# Side-chain substitutions in a nanobody against a Polaribacter KTSC domain protein

The site on this KTSC domain-containing protein from Polaribacter atrinae mixes aromatic and aliphatic side chains with charged and polar ones. A binder must cover the greasy surfaces without leaving nearby charges buried and unpaired. All structures here come from models, and every effect on binding is a prediction drawn from them, not a measurement.

Target sequence: MKKKYLLIVILFLSFNTFSQKTKCEDLIKYAKEESFYNEEISSYELSESSWLKKVKAYHFRNNSTLIIAEIKLKNSYETKKYVFCGVSFDTWVIFKTSVNQHNTTYGERFHKYIFNNKCDCN

Starting nanobody sequence: QVQLVESGGGLVQAGGSLRLSCAASRSDVNVLLIGWYRQAPGKQRELVADIAISGKIKYADSVKGRFTIARDNAKNTAYLQMNSLKPEDTAVYYCNAHLISLSFQQLWGQGTQVTVSS

Folding the sequences together gives this model.
Amino acid sequence: MKKKYLLIVILFLSFNTFSQKTKCEDLIKYAKEESFYNEEISSYELSESSWLKKVKAYHFRNNSTLIIAEIKLKNSYETKKYVFCGVSFDTWVIFKTSVNQHNTTYGERFHKYIFNNKCDCN
Amino acid sequence: QVQLVESGGGLVQAGGSLRLSCAASRSDVNVLLIGWYRQAPGKQRELVADIAISGKIKYADSVKGRFTIARDNAKNTAYLQMNSLKPEDTAVYYCNAHLISLSFQQLWGQGTQVTVSS
């Protein structure tokens, strides 16, 4: 009989009962423990955004970035915390730096570069 | 255009010490993370130690208490003090840095042989 190898891969596919998605809080804990650098877009820099209220990034040795954002819900005074995965450090730098991107806001760049990268967590 | 300039290494008897250094060739870059990986013959490359611009340090379990990493941010330089060396520390040591200037770069040094004789 051939020996089977168990490869532990974090997949986005989940099945019922005993197949659980990773908790978002566990990803946040991992990011705090395993990132080598973190940074936050200041509240002053975000003050002109009607919907993007907080952005914090955690950078990992494999050049990936985990991003935590607080986003104002449409037709609500409340914000919700979202976690974004699979963002490269290069993509983060493009989002963060706007020196040569006249007429763009943090909100516009967040929507363009980050928003579609929500982590598969609950 | 940015290079990592490595120094140190060589042959040492078991129980001895060596000091490696690694510097970015330009001062106008922001070195976010710098450290060493090592690769012994027939083995996978493994992290030895690194230090972030924040001062956060990571060591491999096999070197904790024997190796010390530090950095001089003004010189964009890291230092690895390797004490109580063992034959199993014999490997090629590669400096690795994550840095940003106009864009993000990950750089590797050319490698430095460390040989620990019994």
């Amino acid at each position: 009989m051939k020996k089977k190898y168990l490869l532990i891969v974090i997949l986005f596919l989940s099945f019922n009962t005993f197949s659980q998605k990773t908790k978002c809080e566990d990803l946040i804990k991992y990011a705090k423990e395993e990132s080598f650098y973190n940074e936050e877009i200041s509240s002053y820099e975000l003050s002109e955004s009607s919907w993007l209220k907080k952005v914090k990034a955690y950078h990992f040795r494999n050049n990936s970035t985990l991003i935590i954002a607080e986003i104002k819900l449409k037709n609500s005074y409340e914000t919700k915390k979202y976690v974004f995965c699979g963002v490269s450090f290069d993509t983060w730098v493009i989002f963060k730096t706007s020196v040569n991107q006249h007429n763009t806001t943090y909100g516009e760049r967040f929507h363009k570069y980050i928003f579609n990268n929500k982590c598969d967590c609950n | 255009q940015v290079q990592l300039v490595e120094s140190g290494g060589g042959l040492v008897q078991a129980g001895g010490s060596l000091r490696l250094s690694c510097a970015a060739s330009r001062s106008d870059v922001n070195v976010l993370l710098i450290g060493w990986y090592r690769q012994a013959p027939g083995k996978q490359r493994e992290l030895v130690a690194d230090i972030a611009i924040s001062g956060k340090i990571k060591y491999a379990d096999s070197v904790k208490g024997r190796f010390t990493i530090a950095r001089d941010n003004a010189k964009n330089t890291a230092y690895l003090q390797m004490n109580s060396l063992k034959p199993e520390d014999t490997a090629v040591y590669y400096c690795n840095a994550h840095l940003i200037s106009l864009s993000f770069q990950q750089l590797w040094g050319q490698g430095t042989q460390v040989t620990v004789s019994s």

Both chains are numbered sequentially, with no antibody numbering scheme. Substitutions are always in the nanobody, and each candidate is made from, and compared with, the best design so far.

Candidate 1 combines Ala52Trp in CDR2 with His98Gln and Gln106Asn in CDR3. Ala52 rests against the target's Phe36, His98 hydrogen-bonds to its Asn63, and Gln106 grazes its Arg61 and Asn63. The combination is predicted to diminish binding sharply, and the starting design stays. No reliable pose emerges. Tryptophan may be too bulky for the space beside Phe36, although its effect is not isolated.

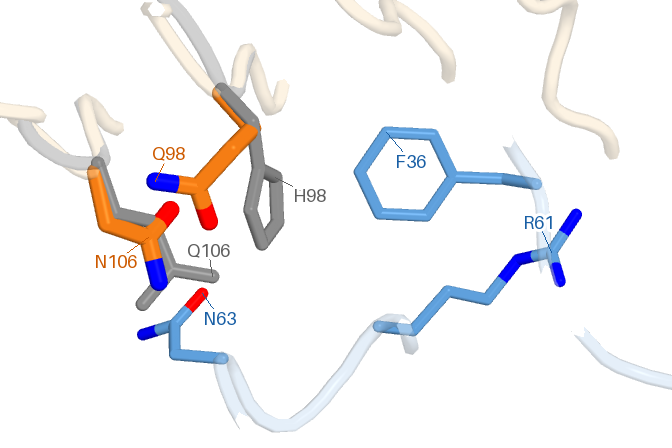
His98Gln and Gln106Asn on the earlier pose near target Phe36, Arg61 and Asn63, with old side chains gray, new ones orange and target residues blue. Each close-up shows one of several predicted models, with close polar atoms joined by dashes; the text goes by what most predictions agree on, which may be fewer bonds.

Candidate 2 makes Phe104Tyr in CDR3, where phenylalanine lies against the target's Asn63, Phe89 and Asp90. This is predicted to boost binding and is carried forward. Tyrosine preserves those contacts and hydrogen-bonds to Asn63, while the nanobody's His98 loses its bond to that residue. The added hydroxyl probably suits this partly polar surface.

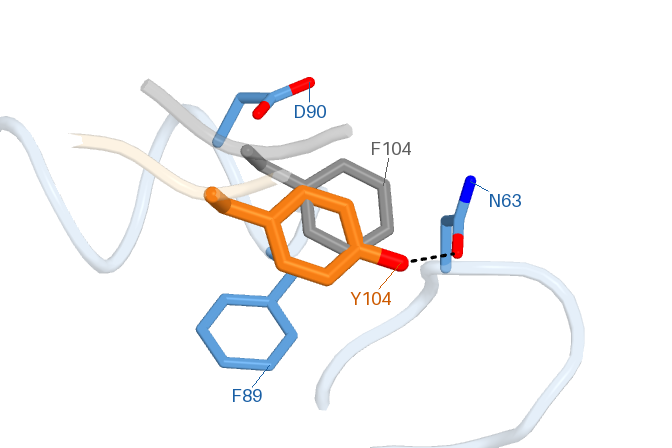
Phe104Tyr with target Asn63, Phe89 and Asp90.

Candidate 3 tests Ala52Arg alone, replacing the methyl group that touches the target's Phe36. The substitution is predicted to diminish binding greatly and is dropped. The complex cannot be modelled with confidence. As with tryptophan, a large side chain may not fit here, and arginine also brings positive charge toward the target's Arg61.

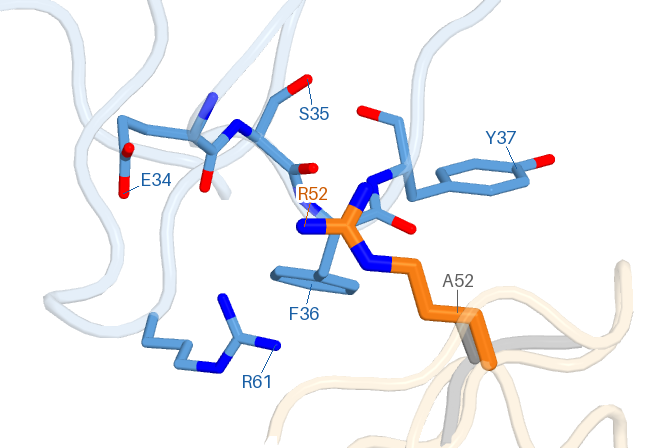
Ala52Arg on the earlier pose, with target Glu34, Ser35, Phe36, Tyr37 and Arg61.

Candidate 4 pairs Leu33Val in CDR1 with Tyr104Glu. Leu33 contacts the target's Phe36 and Arg61, while Tyr104 bonds to its Asn63 and lies against Phe89 and Asp90. Together they are predicted to diminish binding severely, so neither is kept. The pose is uncertain. Valine may fall short of Phe36, and glutamate could be repelled by Asp90.

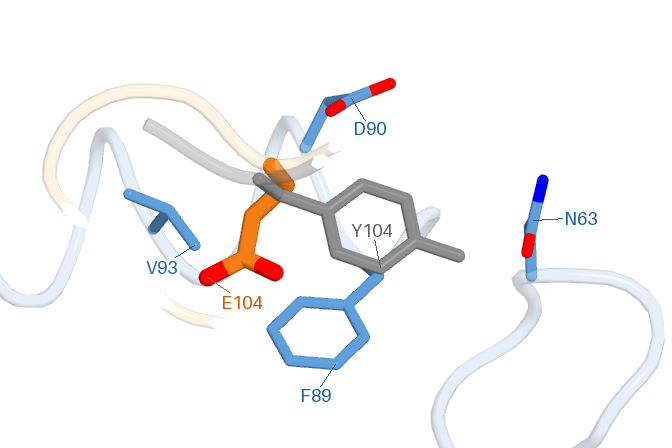
Tyr104Glu on the earlier pose, with target Asn63, Phe89, Asp90 and Val93.

Candidate 5 carries Leu32Phe and Leu33Ile in CDR1 and Asp50Asn in CDR2. Leu32 touches the target's Tyr37 and Phe89, Leu33 touches its Phe36 and Arg61, and Asp50 forms a salt bridge with Arg61. This set is predicted to diminish binding strongly and is discarded, with no dependable pose. Asparagine lacks the charge for the salt bridge, and reshaping both leucines may also spoil the fit against the rings.

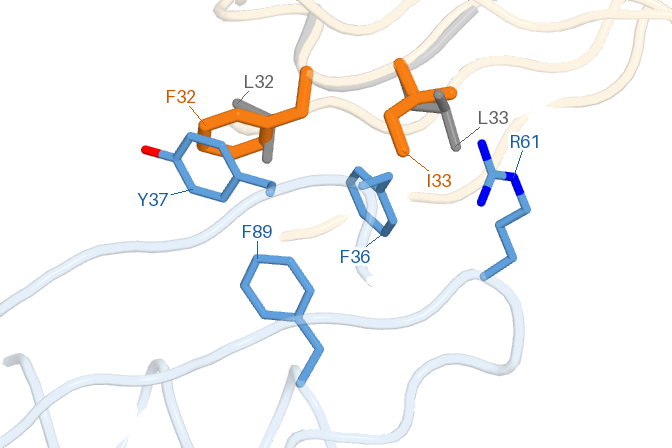
Leu32Phe and Leu33Ile on the earlier pose, with target Phe36, Tyr37, Arg61 and Phe89.

Candidate 6 makes Leu99Ile at a CDR3 position with no lasting target contact. The change is predicted to boost binding and joins Tyr104 in the best design so far. Isoleucine makes no lasting contact either, so the contacts do not explain the gain.

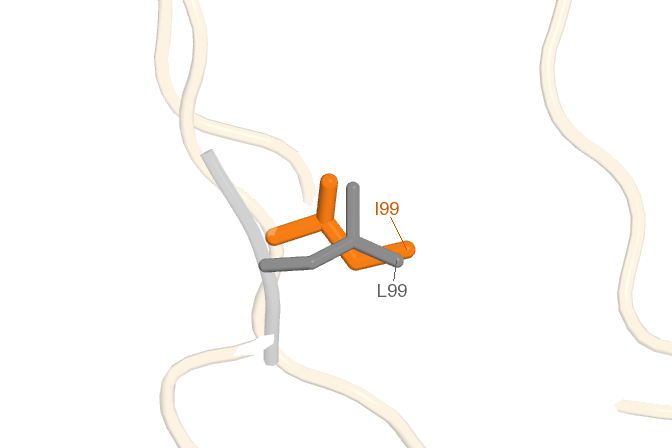
Leu99Ile, with no target residue near enough to draw.

Candidate 7 changes CDR3 through His98Arg, Tyr104Gly and Gln105Thr. His98 now lies against the target's Phe36 and Arg61, Tyr104 bonds to its Asn63 and touches Phe89, and Gln105 has no consistent partner. The trio is predicted to boost binding, and all are retained. Arg98 keeps the histidine's contacts and hydrogen-bonds to the backbone of Arg61. Gly104 only brushes Asp90, but Thr105 settles against Phe89, Asp90 and Val93, bonding to Asp90 through both backbone and side chain. The nanobody's Leu102 also gains contact with target Ile94, while Leu33 loses Arg61 and Lys58 loses its salt bridge to target Glu34. Removing the ring may let the loop reseat with threonine against the target's helix, but no single substitution can be credited.

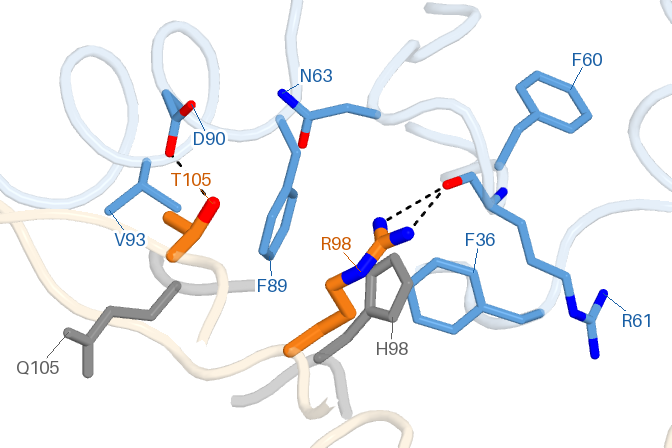
His98Arg and Gln105Thr with target Phe36, Phe60, Arg61, Asn63, Phe89, Asp90 and Val93.

Candidate 8 introduces Ser54Asp in CDR2 and Ser101Arg in CDR3, where the serines skim the target's Phe36 and Val93, respectively. The pair is predicted to boost binding and is adopted. Asp54 has no persistent contact and Arg101 still only skims Val93, but the nanobody's Leu32 now reaches Phe36. The benefit may therefore be indirect, and the new side chains' own contacts do not account for it.

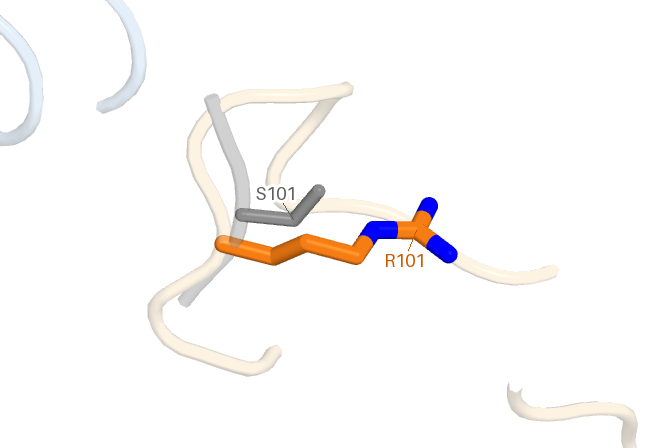
Ser101Arg, with no target residue close enough to show.

Candidate 9 combines Leu33Arg and Arg101Lys. Leu33 sits against the target's Phe36, and Arg101 is at the fringe of its Val93. These are predicted to diminish binding by a wide margin and are set aside. No trustworthy pose is found. Lysine conserves the charge at a peripheral position, so the likelier cause is replacing a hydrophobic contact with a positive charge near the target's Arg61.

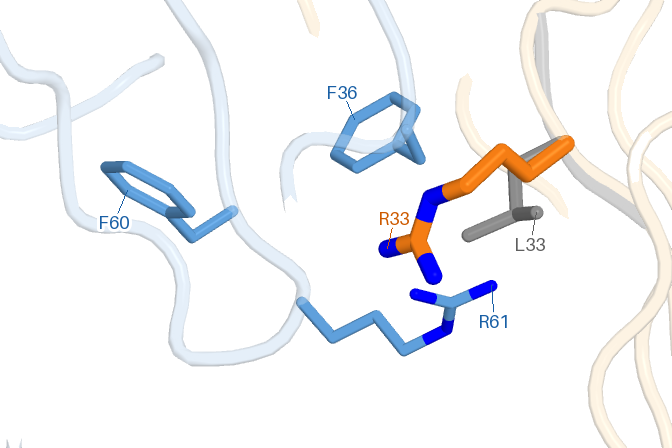
Leu33Arg on the earlier pose, with target Phe36, Phe60 and Arg61.

Candidate 10 makes Leu32Tyr, Arg98Asp and Leu102Gln. Leu32 contacts the target's Phe36, Tyr37 and Phe89, Arg98 lies along its Phe36 and Arg61 with a backbone bond to the latter, and Leu102 covers its Val93 and Ile94. The result is predicted to diminish binding steeply and is not kept. Its pose is unreliable. Aspartate cannot donate arginine's hydrogen bond, glutamine is a polar match for an aliphatic patch, and tyrosine may crowd the rings.

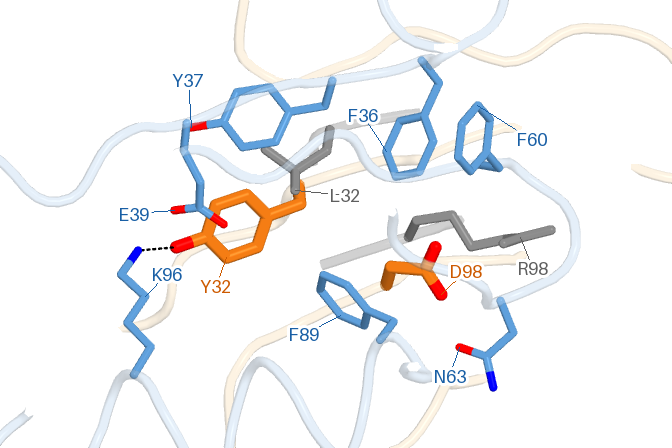
Leu32Tyr and Arg98Asp with target Phe36, Tyr37, Glu39, Phe60, Asn63, Phe89 and Lys96.

Candidate 11 pairs Leu33Ala with Gly104Asn. The leucine meets the target's Phe36, and the glycine lightly touches its Asp90. This pairing is predicted to diminish binding heavily and is abandoned, with no convincing pose. Alanine probably leaves a gap beside Phe36. The reseated loop may also depend on glycine's flexibility, although earlier designs accommodated rings at 104.

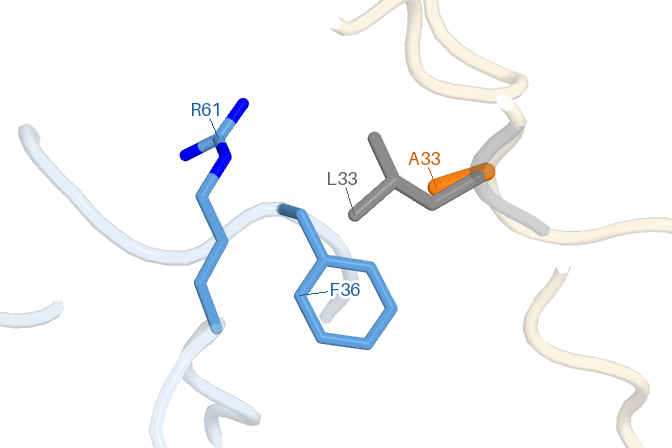
Leu33Ala on the earlier pose, with target Phe36 and Arg61.

Candidate 12 carries Leu33Val, Arg98His and Leu102Gln. Leu33 and Arg98 both touch the target's Phe36, Arg98 also bonds to the Arg61 backbone, and Leu102 contacts Val93 and Ile94. The substitutions are predicted to diminish binding greatly, and none is retained. The binding mode is unresolved. Histidine served at 98 in earlier designs, so weaker hydrophobic contact at 33 and 102 is a plausible cause.

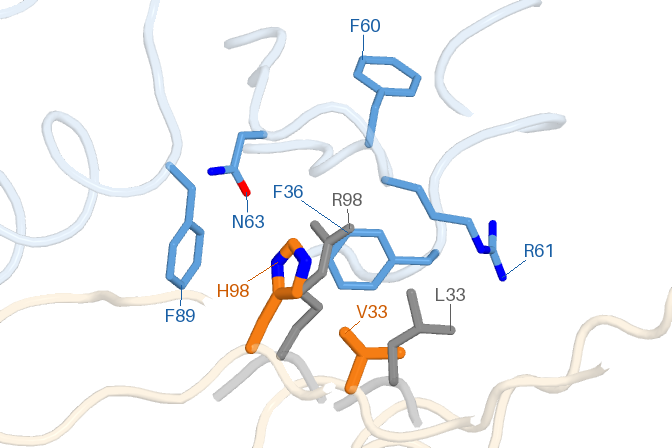
Arg98His and Leu33Val with target Phe36, Phe60, Arg61, Asn63 and Phe89.

Candidate 13 combines Leu32Pro, Asp50Asn and Leu102Phe. Leu32 meets the target's Phe36, Tyr37 and Phe89, Asp50 pairs with its Arg61, and Leu102 rests on its Val93 and Ile94. This combination is predicted to diminish binding sharply and is dropped without a credible pose. Proline could distort CDR1, asparagine again forfeits the salt bridge, and phenylalanine may fit the aliphatic patch poorly.

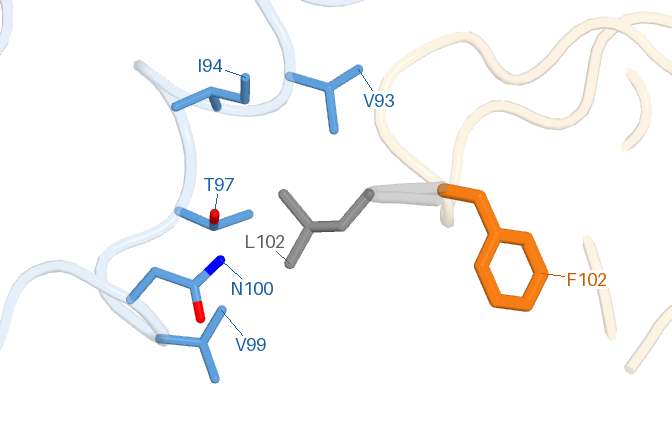
Leu102Phe on the earlier pose, with target Val93, Ile94, Thr97, Val99 and Asn100.

Candidate 14 makes Leu102Gly and Thr105Gln. Leu102 covers the target's Val93 and Ile94, while Thr105 contacts its Phe89 and Val93 and bonds to Asp90. The two are predicted to diminish binding strongly, leaving the best design so far unchanged. Gly102 only grazes Val93, Thr97 and Val99, and Gln105 only grazes Asp90. The nanobody's Arg98 moves from Phe36 and Arg61 to Phe89, and Leu32 loses Phe36. Loosening CDR3 from the helix appears to unsettle the wider interface.

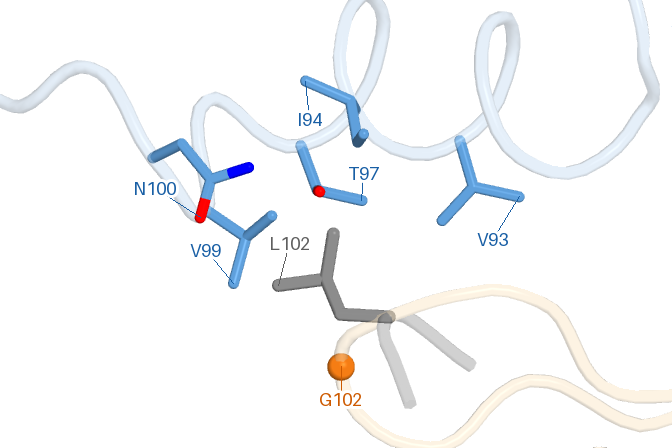
Leu102Gly with target Val93, Ile94, Thr97, Val99 and Asn100.

Candidate 15 introduces Leu32Lys, Arg98Ser and Gly104Leu. Leu32 lies among the target's Phe36, Tyr37 and Phe89, Arg98 spans its Phe36 and Arg61, and Gly104 brushes its Asp90. These are predicted to diminish binding severely and are discarded. No pose is well supported. Lysine would put charge among the rings, serine is probably too short to reach the Arg61 backbone, and leucine may hinder the loop's present conformation.

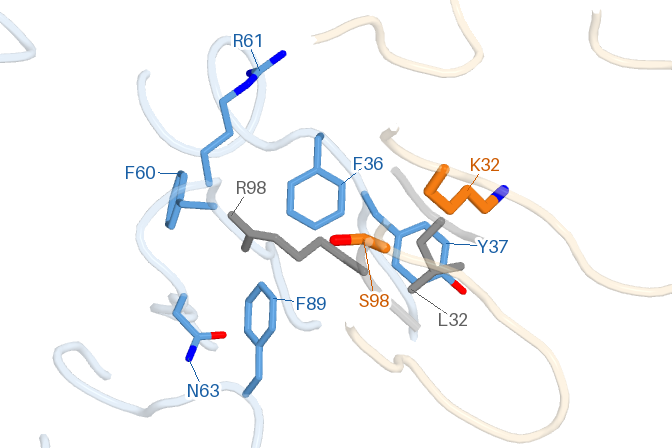
Arg98Ser and Leu32Lys with target Phe36, Tyr37, Phe60, Arg61, Asn63 and Phe89.

Candidate 16 pairs Leu33Gly with Lys56Ala in CDR2. Leu33 contacts the target's Phe36, and Lys56 only just reaches its Glu33. The pair is predicted to diminish binding substantially and is not adopted. The model finds no secure pose. Because the lysine's contact is marginal, losing the leucine side chain is the likelier cause.

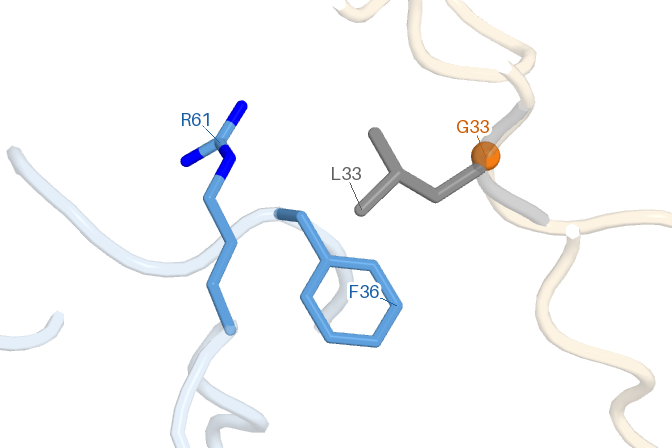
Leu33Gly on the earlier pose, with target Phe36 and Arg61.

The best design overall is candidate 8, which differs from the start by Ser54Asp, His98Arg, Leu99Ile, Ser101Arg, Phe104Gly and Gln105Thr. Its interface is modelled with confidence, and it is predicted to bind far better than the starting nanobody.

Final sequence: QVQLVESGGGLVQAGGSLRLSCAASRSDVNVLLIGWYRQAPGKQRELVADIAIDGKIKYADSVKGRFTIARDNAKNTAYLQMNSLKPEDTAVYYCNARIIRLSGTQLWGQGTQVTVSS

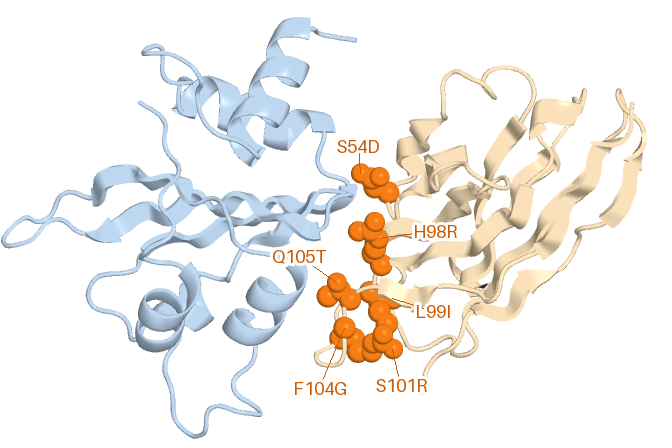
The final complex, with the target pale blue, the nanobody pale orange and side chains that differ from the start as orange spheres.

The predictions favor aliphatic side chains over the target's hydrophobic surfaces: Leu32 against Phe36, Tyr37 and Phe89, Leu33 against Phe36, Ile53 against Tyr37, and Ile100 and Leu102 against Val93, with Leu102 also covering Ile94. For the polar groups, they favor Asp50 paired with the target's Arg61, a long hydrogen-bond donor at 98 reaching the Arg61 backbone, and threonine at 105 bonding to Asp90, accompanied by glycine at 104. They disfavor a large side chain at 52. Every candidate that replaces Leu32, Leu33, Asp50 or Leu102 is predicted to bind much worse, even with similar residues, so these are best preserved, although none was changed in isolation.